A binder for the gamma-butyrobetaine hydroxylase-like N-terminal domain-containing protein from Chloroflexota faces a chemically mixed site. Its strands and loops set hydrophobic side chains beside charged and polar groups, so covering the surface means displacing water from both. The binder here is a helical miniprotein of 64 residues. All structures and binding effects below are computed predictions, not measurements.

Target sequence: MEQVILPDAINLEDDAVAILWEDAHRSPFPHRYLRLACPCANCVDEMSGKRTLDPDTVPREVKALDQMAVGKYGVQFLWSDAHYTGIYTYKVLRAACPCIICGEARASAKNSNGGSGSESGGG

Starting binder: QPPNIDLKNIIRFWRIWKRILETTDLSLHEIVAATRKEARRKYDLSEAEITEFLRPQIRKHGPQ

Co-folded model of the target and the binder:
């Protein structure tokens, strides 16, 4: 059983949804990027796992307007395009951290192991 | 067909839901009932709008 690193704060900044994790790491998720990764049944077909959301239906200026915790495992966002149905797990969010350090760590792990890039639970 | 709830009314539902979720230990069914009651009383929102907001919340937080 893997320990899940939990957020200390989720801040809705002008250019990003910024998560400060309990280990002091900070993840700056661009708003539209995170919106396009929504895992809900309207955005991802539950049977196939295939992303069904058309990116052209999401405004380029989309922002997270609010957030709330779901259980102890995830967060739900209210998006400015009226979308609110996705629950993003903390495990998936931490693994997908877009910062340069985490990106380089993922790239290094792939080079040494040739691992799969299939973080496609959300797309 | 995706339901078409006005963004203003989605914000109203979201705020009610979030407050109840964060300030109580209610079960899912109780959160649904309290949200419906307050949305009708405070904003006189239609049953159709309330149901469309609640449907995905129930589905996501329901069993299994």
């Amino acid at each position: 059983m893997e320990q899940v690193i939990l957020p200390d704060a989720i801040n809705l900044e002008d250019d990003a949804v910024a998560i400060l994790w309990e280990d002091a790491h900070r993840s700056p998720f661009p708003h539209r990027y995170l919106r396009l990764a929504c895992p809900c049944a309207n955005c991802v077909d539950e049977m196939s796992g295939k992303r069904t959301l058309d990116p052209d239906t999401v405004p380029r200026e989309v922002k997270a307007l609010d957030q709330m915790a779901v259980g102890k495992y995830g967060v739900q966002f209210l998006w400015s395009d009226a979308h609110y149905t996705g629950i993003y797990t903390y495990k998936v969010l931490r693994a997908a951290c877009p910062c340069i350090i985490c990106g380089e760590a993922r790239a290094s792990a792939k080079n040494s192991n040739g691992g799969s890039g299939s973080e496609s639970g959300g797309g | 067909q995706p339901p078409n709830i006005d963004l203003k009314n989605i914000i109203r539902f979201w705020r009610i839901w979030k407050r109840i979720l964060e300030t109580t230990d209610l079960s899912l069914h109780e959160i649904v009932a309290a949200t419906r009651k307050e949305a009708r009383r405070k904003y006189d929102l239609s049953e159709a709008e309330i149901t469309e907001f609640l449907r995905p919340q129930i589905r996501k937080h329901g069993p299994q």

Each design makes one swap in the template, meaning the best binder so far, which at first is the starting sequence.

Problem: Label K18Y, in helix 1, as a predicted gain, loss or neutral change in binding.

Solution: A large loss. Binder K18 forms a salt bridge with target D66, hydrogen-bonds to the backbone of Q67 and lies against M68. With tyrosine, no reliable binding pose emerges, probably because a neutral ring cannot replace the charge pairing.

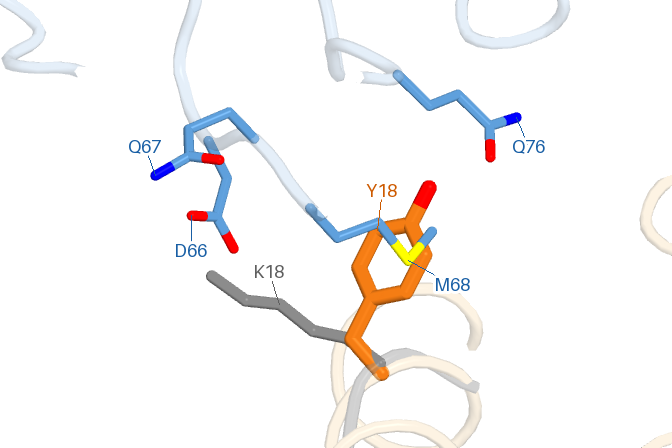
K18Y overlaid on the template's pose, with the old side chain gray, the new one orange and target D66, Q67, M68 and Q76 blue. In every panel, a dashed line is a polar contact in that particular model; the discussion ignores those that don't recur across predictions.

Problem: Is I10F, in helix 1, predicted to make this a weaker binder?

Solution: Yes, far weaker. Binder I10 rests against target loop residues A82 and Y84, whereas the variant cannot be placed with confidence. Both side chains are hydrophobic, which suggests that the ring's size or shape is the obstacle.

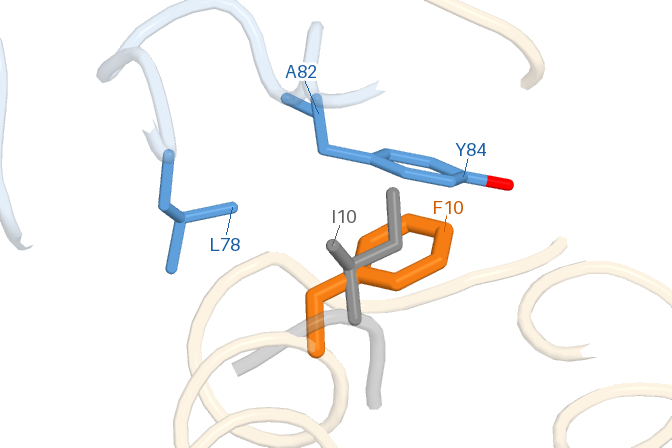
I10F beside target L78, A82 and Y84.

Problem: In modelled binding, is L21K an improvement or a regression?

Solution: Neither; it is on par, and the template stays. In helix 1, L21 leans on target M68, while lysine only grazes M68 and A69. The leucine contact appears to contribute little.

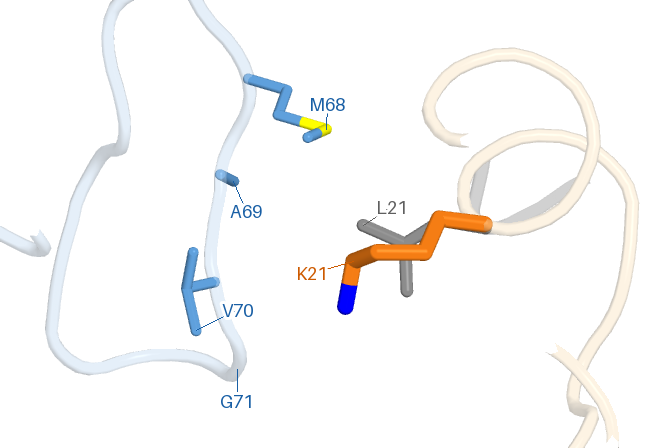
L21K with target M68, A69, V70 and G71.

Problem: After W17V, in helix 1, is the design expected to bind worse than the template?

Solution: Yes, worse. Binder W17 covers target M68, and valine keeps no stable contact, presumably for lack of reach. Elsewhere, binder W14 and P56 lose their packing against target Y84. New contacts, from binder I11 to target L65 and L78 and from binder P56 to target I87, do not seem to compensate.

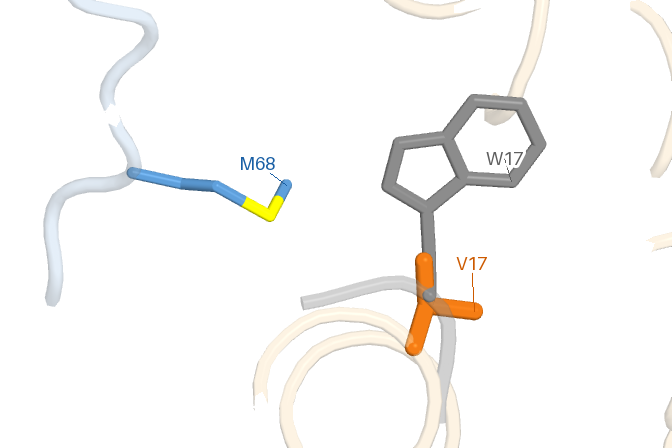
W17V and target M68.

Problem: Would I11L, in helix 1, change the predicted binding?

Solution: Yes, it weakens it. Binder I11 only brushes target L65 and L78, while leucine settles against L78. That closer contact does not explain the loss.

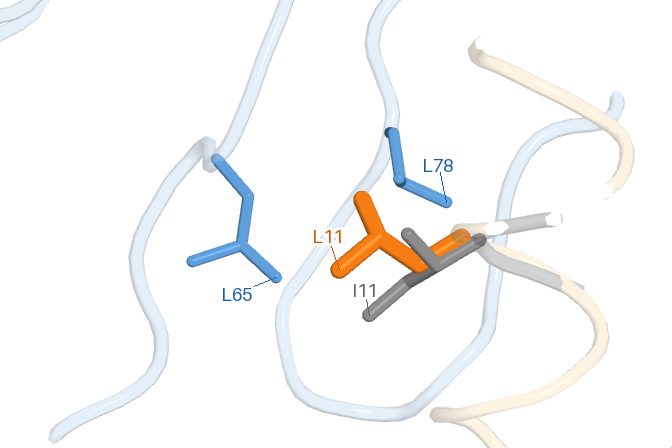
I11L near target L65 and L78.

Problem: Does W14N weaken or strengthen the computed association?

Solution: It weakens it greatly. From helix 1, W14 hydrogen-bonds to target D66 and spreads across D66, Q67, M68, Q76, F77, L78 and Y84. Asparagine yields no dependable pose. It can donate a hydrogen bond, but is probably too small to span this patch.

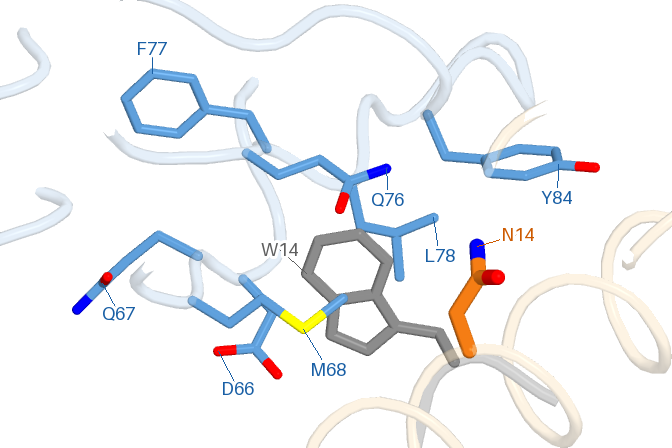
W14N overlaid on the template's pose, with target residues including D66, M68, L78 and Y84.

Problem: Is I10Q a gain, a loss or neutral for predicted binding?

Solution: A loss. Glutamine meets target A82 and Y84 just as isoleucine does, but its amide may be costly to withdraw from water. Together with I10F, this suggests that the position prefers a nonpolar side chain of moderate size.

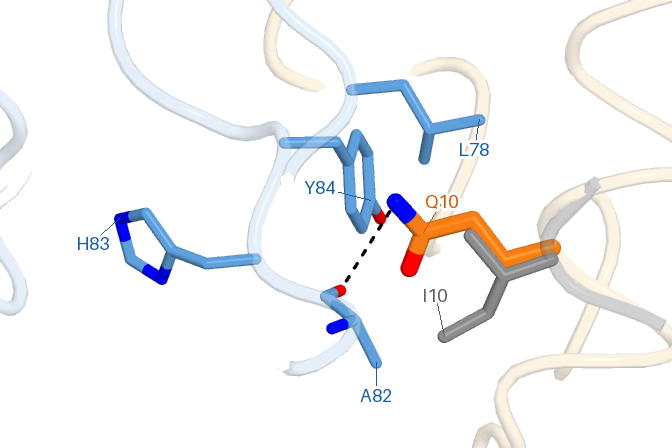
I10Q with target L78, A82, H83 and Y84.

Problem: Does D6P, in a binder loop, make for a weaker predicted binder?

Solution: No, a stronger one, and this design becomes the template. Neither residue holds a contact with the target, and binder L21 loses its contact with target M68, so the interface offers no explanation. Proline may stiffen the loop leading into helix 1.

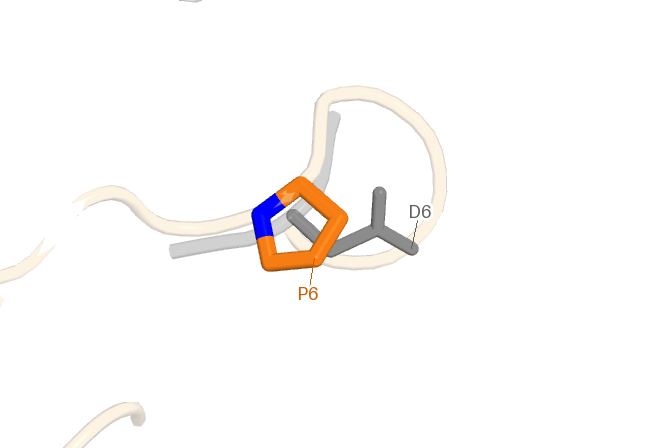
D6P, with no target residue close enough to draw.

Problem: Is L28A, in helix 2, an improvement or a regression in computed binding?

Solution: Neither, and the swap is not kept. Leucine and alanine both lack a lasting target contact, which fits the unchanged result.

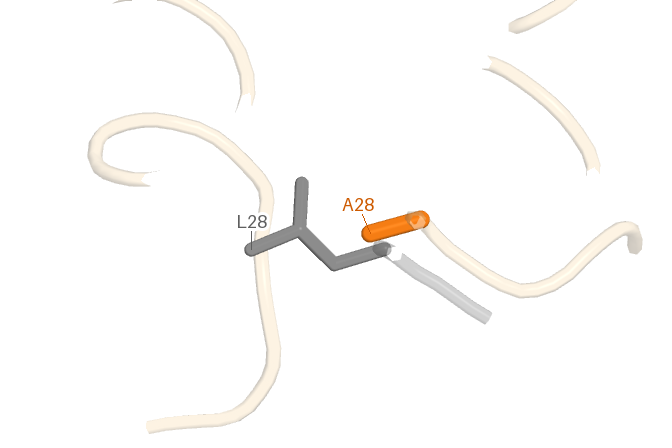
L28A, with no target residue in drawing range.

Problem: Is the binder predicted to be worse than the template after W14H?

Solution: Yes, much worse. Tryptophan's broad footprint and hydrogen bond to target D66 give way to an uncertain pose. Histidine is aromatic and can donate a hydrogen bond, so those properties seem insufficient in a smaller ring.

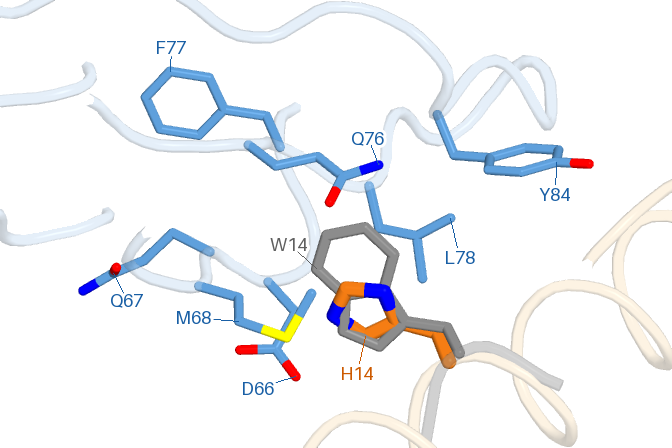
W14H among target residues including D66, M68, Q76 and Y84.

Problem: Would W14L leave the modelled binding any different?

Solution: Yes, far weaker. Where tryptophan reaches across the target's strands to Y84, the leucine variant finds no convincing placement. Hydrophobicity alone apparently cannot stand in for the wide, flat indole ring and its NH group.

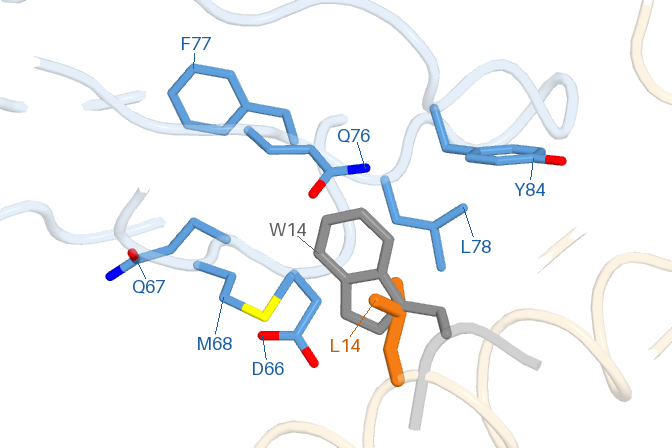
W14L with target residues including D66, F77, L78 and Y84.

Problem: Does F53Q, in helix 3, weaken or strengthen the predicted association?

Solution: It weakens it. In the template, F53 presses against target Y84 and hydrogen-bonds to it through the binder's backbone. Glutamine hardly reaches that tyrosine. The loss seems to outweigh contacts gained by binder I10 and I11 with target A82 and L78, respectively.

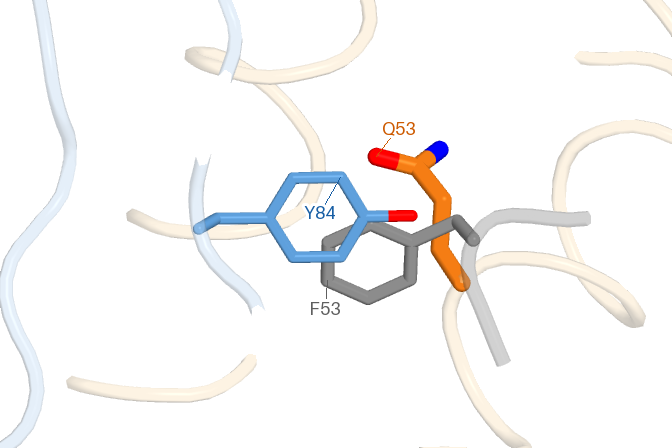
F53Q beside target Y84.

Problem: Label E22T, in helix 1, as gain, loss or neutral for modelled binding.

Solution: Neutral, so the template keeps E22. The glutamate only skims target M68 and threonine makes no consistent contact, so there is probably little to lose.

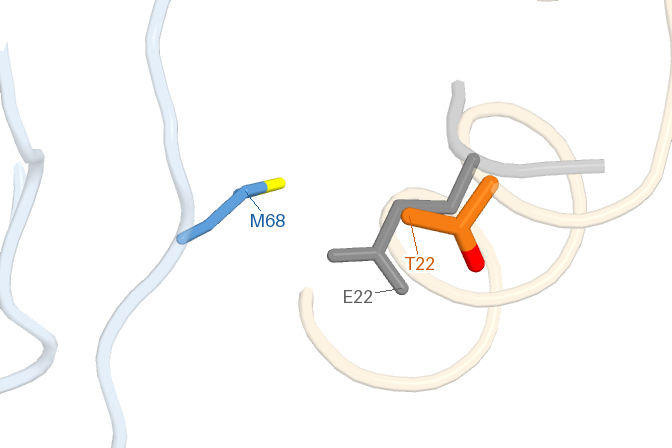
E22T and target M68.

Problem: Is E52K, in helix 3, expected to make the binder weaker?

Solution: No, binding is about the same, and the template stands. The backbone of binder E52 hydrogen-bonds to target Y84, while lysine makes only glancing contact. Neither that bond nor the sign of the charge appears decisive.

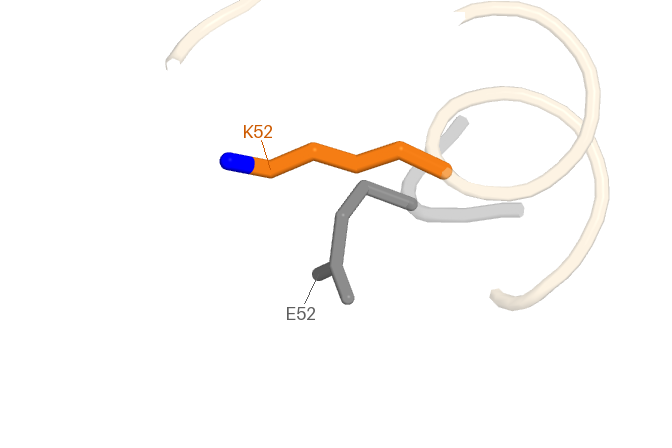
E52K, with no target residue near enough to show.

Problem: For predicted binding, is L45V, in a binder loop, an improvement or a regression?

Solution: An improvement, and it joins D6P in the template. Neither side chain steadily touches the target, although binder I10 regains a contact with target A82 that the starting design also has. An indirect adjustment of the fold is possible, but the contacts do not establish a cause.

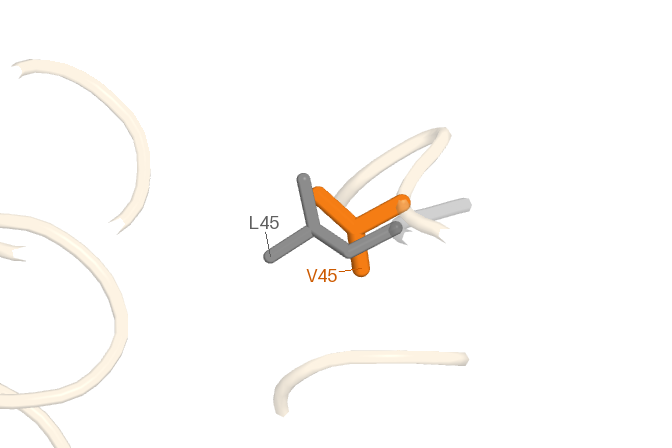
L45V, with no target residue close enough to appear.

Problem: After F53V, is computed binding worse than the template's?

Solution: Yes, worse. Valine keeps both the packing and the backbone hydrogen bond with target Y84. Binder E52 loses its own bond to that tyrosine, while binder L7 and L21 pick up target S80 and M68, respectively. Since glutamine also falls short, phenylalanine's larger aromatic surface may be what counts.

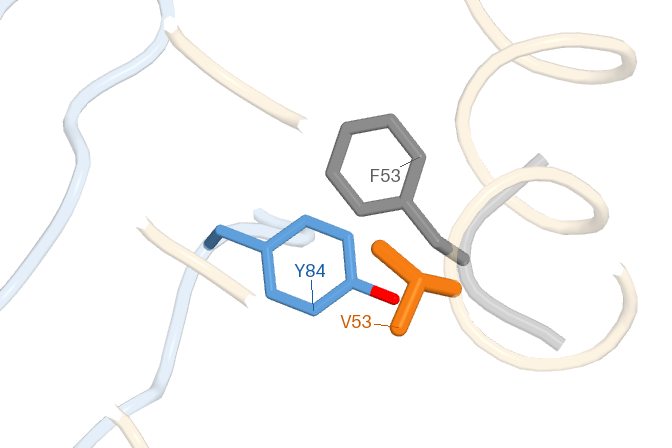
F53V next to target Y84.

Problem: Would W14T alter how strongly the design is predicted to bind?

Solution: Yes, it binds much more weakly. No trustworthy pose replaces tryptophan's extensive contacts. Threonine is small and sits poorly in helices, but the similar results for asparagine, histidine and leucine point to the missing indole as the shared cause.

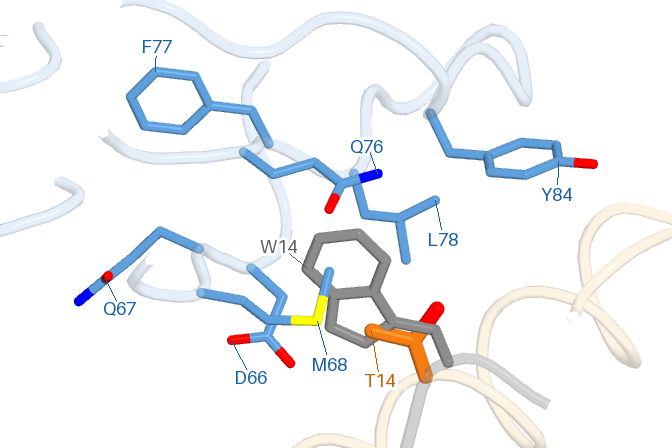
W14T amid target residues including D66, Q67, M68 and L78.

Problem: Does K60I, in helix 3, weaken or strengthen the modelled association?

Solution: It strengthens it greatly, and the swap enters the template. Binder K60 touches target I87 and hydrogen-bonds to the backbone of T85. Isoleucine gives up that bond but nestles among target V70, Q76, T85 and I87. A branched hydrocarbon probably suits this largely nonpolar patch better than a flexible, charged side chain.

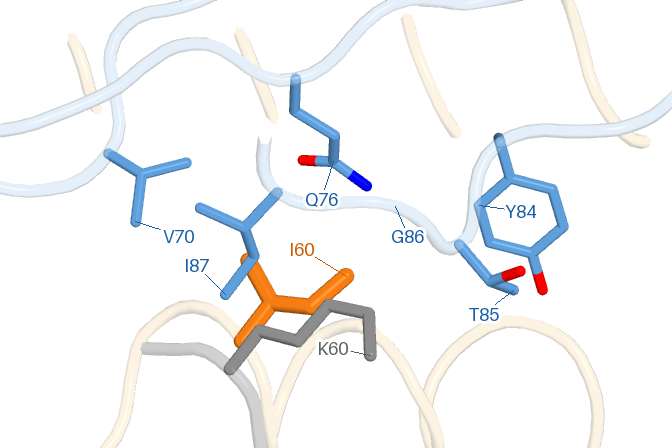
K60I with target residues including V70, Q76, T85 and I87.

Problem: Does P56H, in helix 3, count as a predicted gain, loss or neutral change in binding?

Solution: Neutral, and it is not kept. Histidine lies against target Y84 and T85 as proline does. Binder F53 loses its backbone hydrogen bond to target Y84, and binder Q57 its packing there, with no evident net cost.

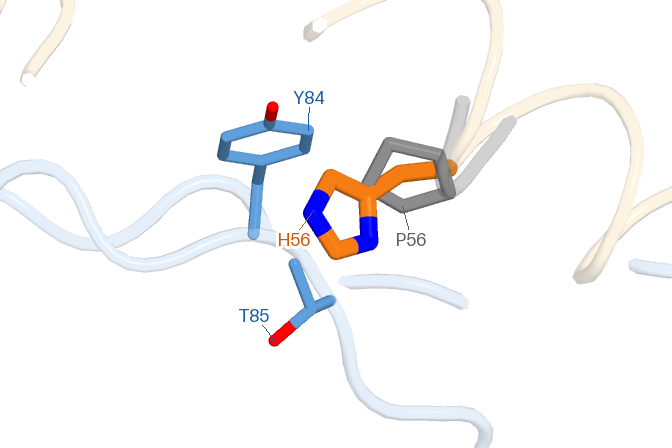
P56H beside target Y84 and T85.

The best design carries D6P, L45V and K60I. It is predicted to bind far better than the start, and its interface is modelled with confidence.

Final binder: QPPNIPLKNIIRFWRIWKRILETTDLSLHEIVAATRKEARRKYDVSEAEITEFLRPQIRIHGPQ

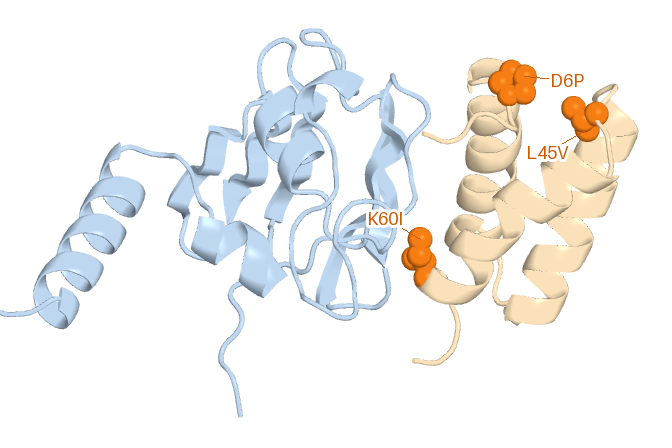
The final complex, with the target pale blue, the binder pale orange and the side chains changed by D6P, L45V and K60I as orange spheres.

The predictions favor a binder that meets this target with helices 1 and 3. On helix 1, they call for tryptophan at 14 to span the strands, lysine at 18 to pair with target D66, a large side chain such as tryptophan at 17 over target M68, and a medium aliphatic one such as isoleucine at 10 against target A82 and Y84. On helix 3, they favor phenylalanine at 53 against target Y84 and isoleucine at 60 by target V70 and I87. Binder Q57 and H61 hydrogen-bond to target Q76, though no swap tests their worth. Away from the interface, the binder's loops do better with P6 and V45, for uncertain reasons.

Binder positions 21, 22, 28, 52 and 56 each tolerate the one alternative tried. The predictions argue most strongly against replacing W14, trading K18 for a neutral ring or putting phenylalanine at 10. They also disfavor glutamine at 10, leucine at 11, and smaller side chains at 17 or 53.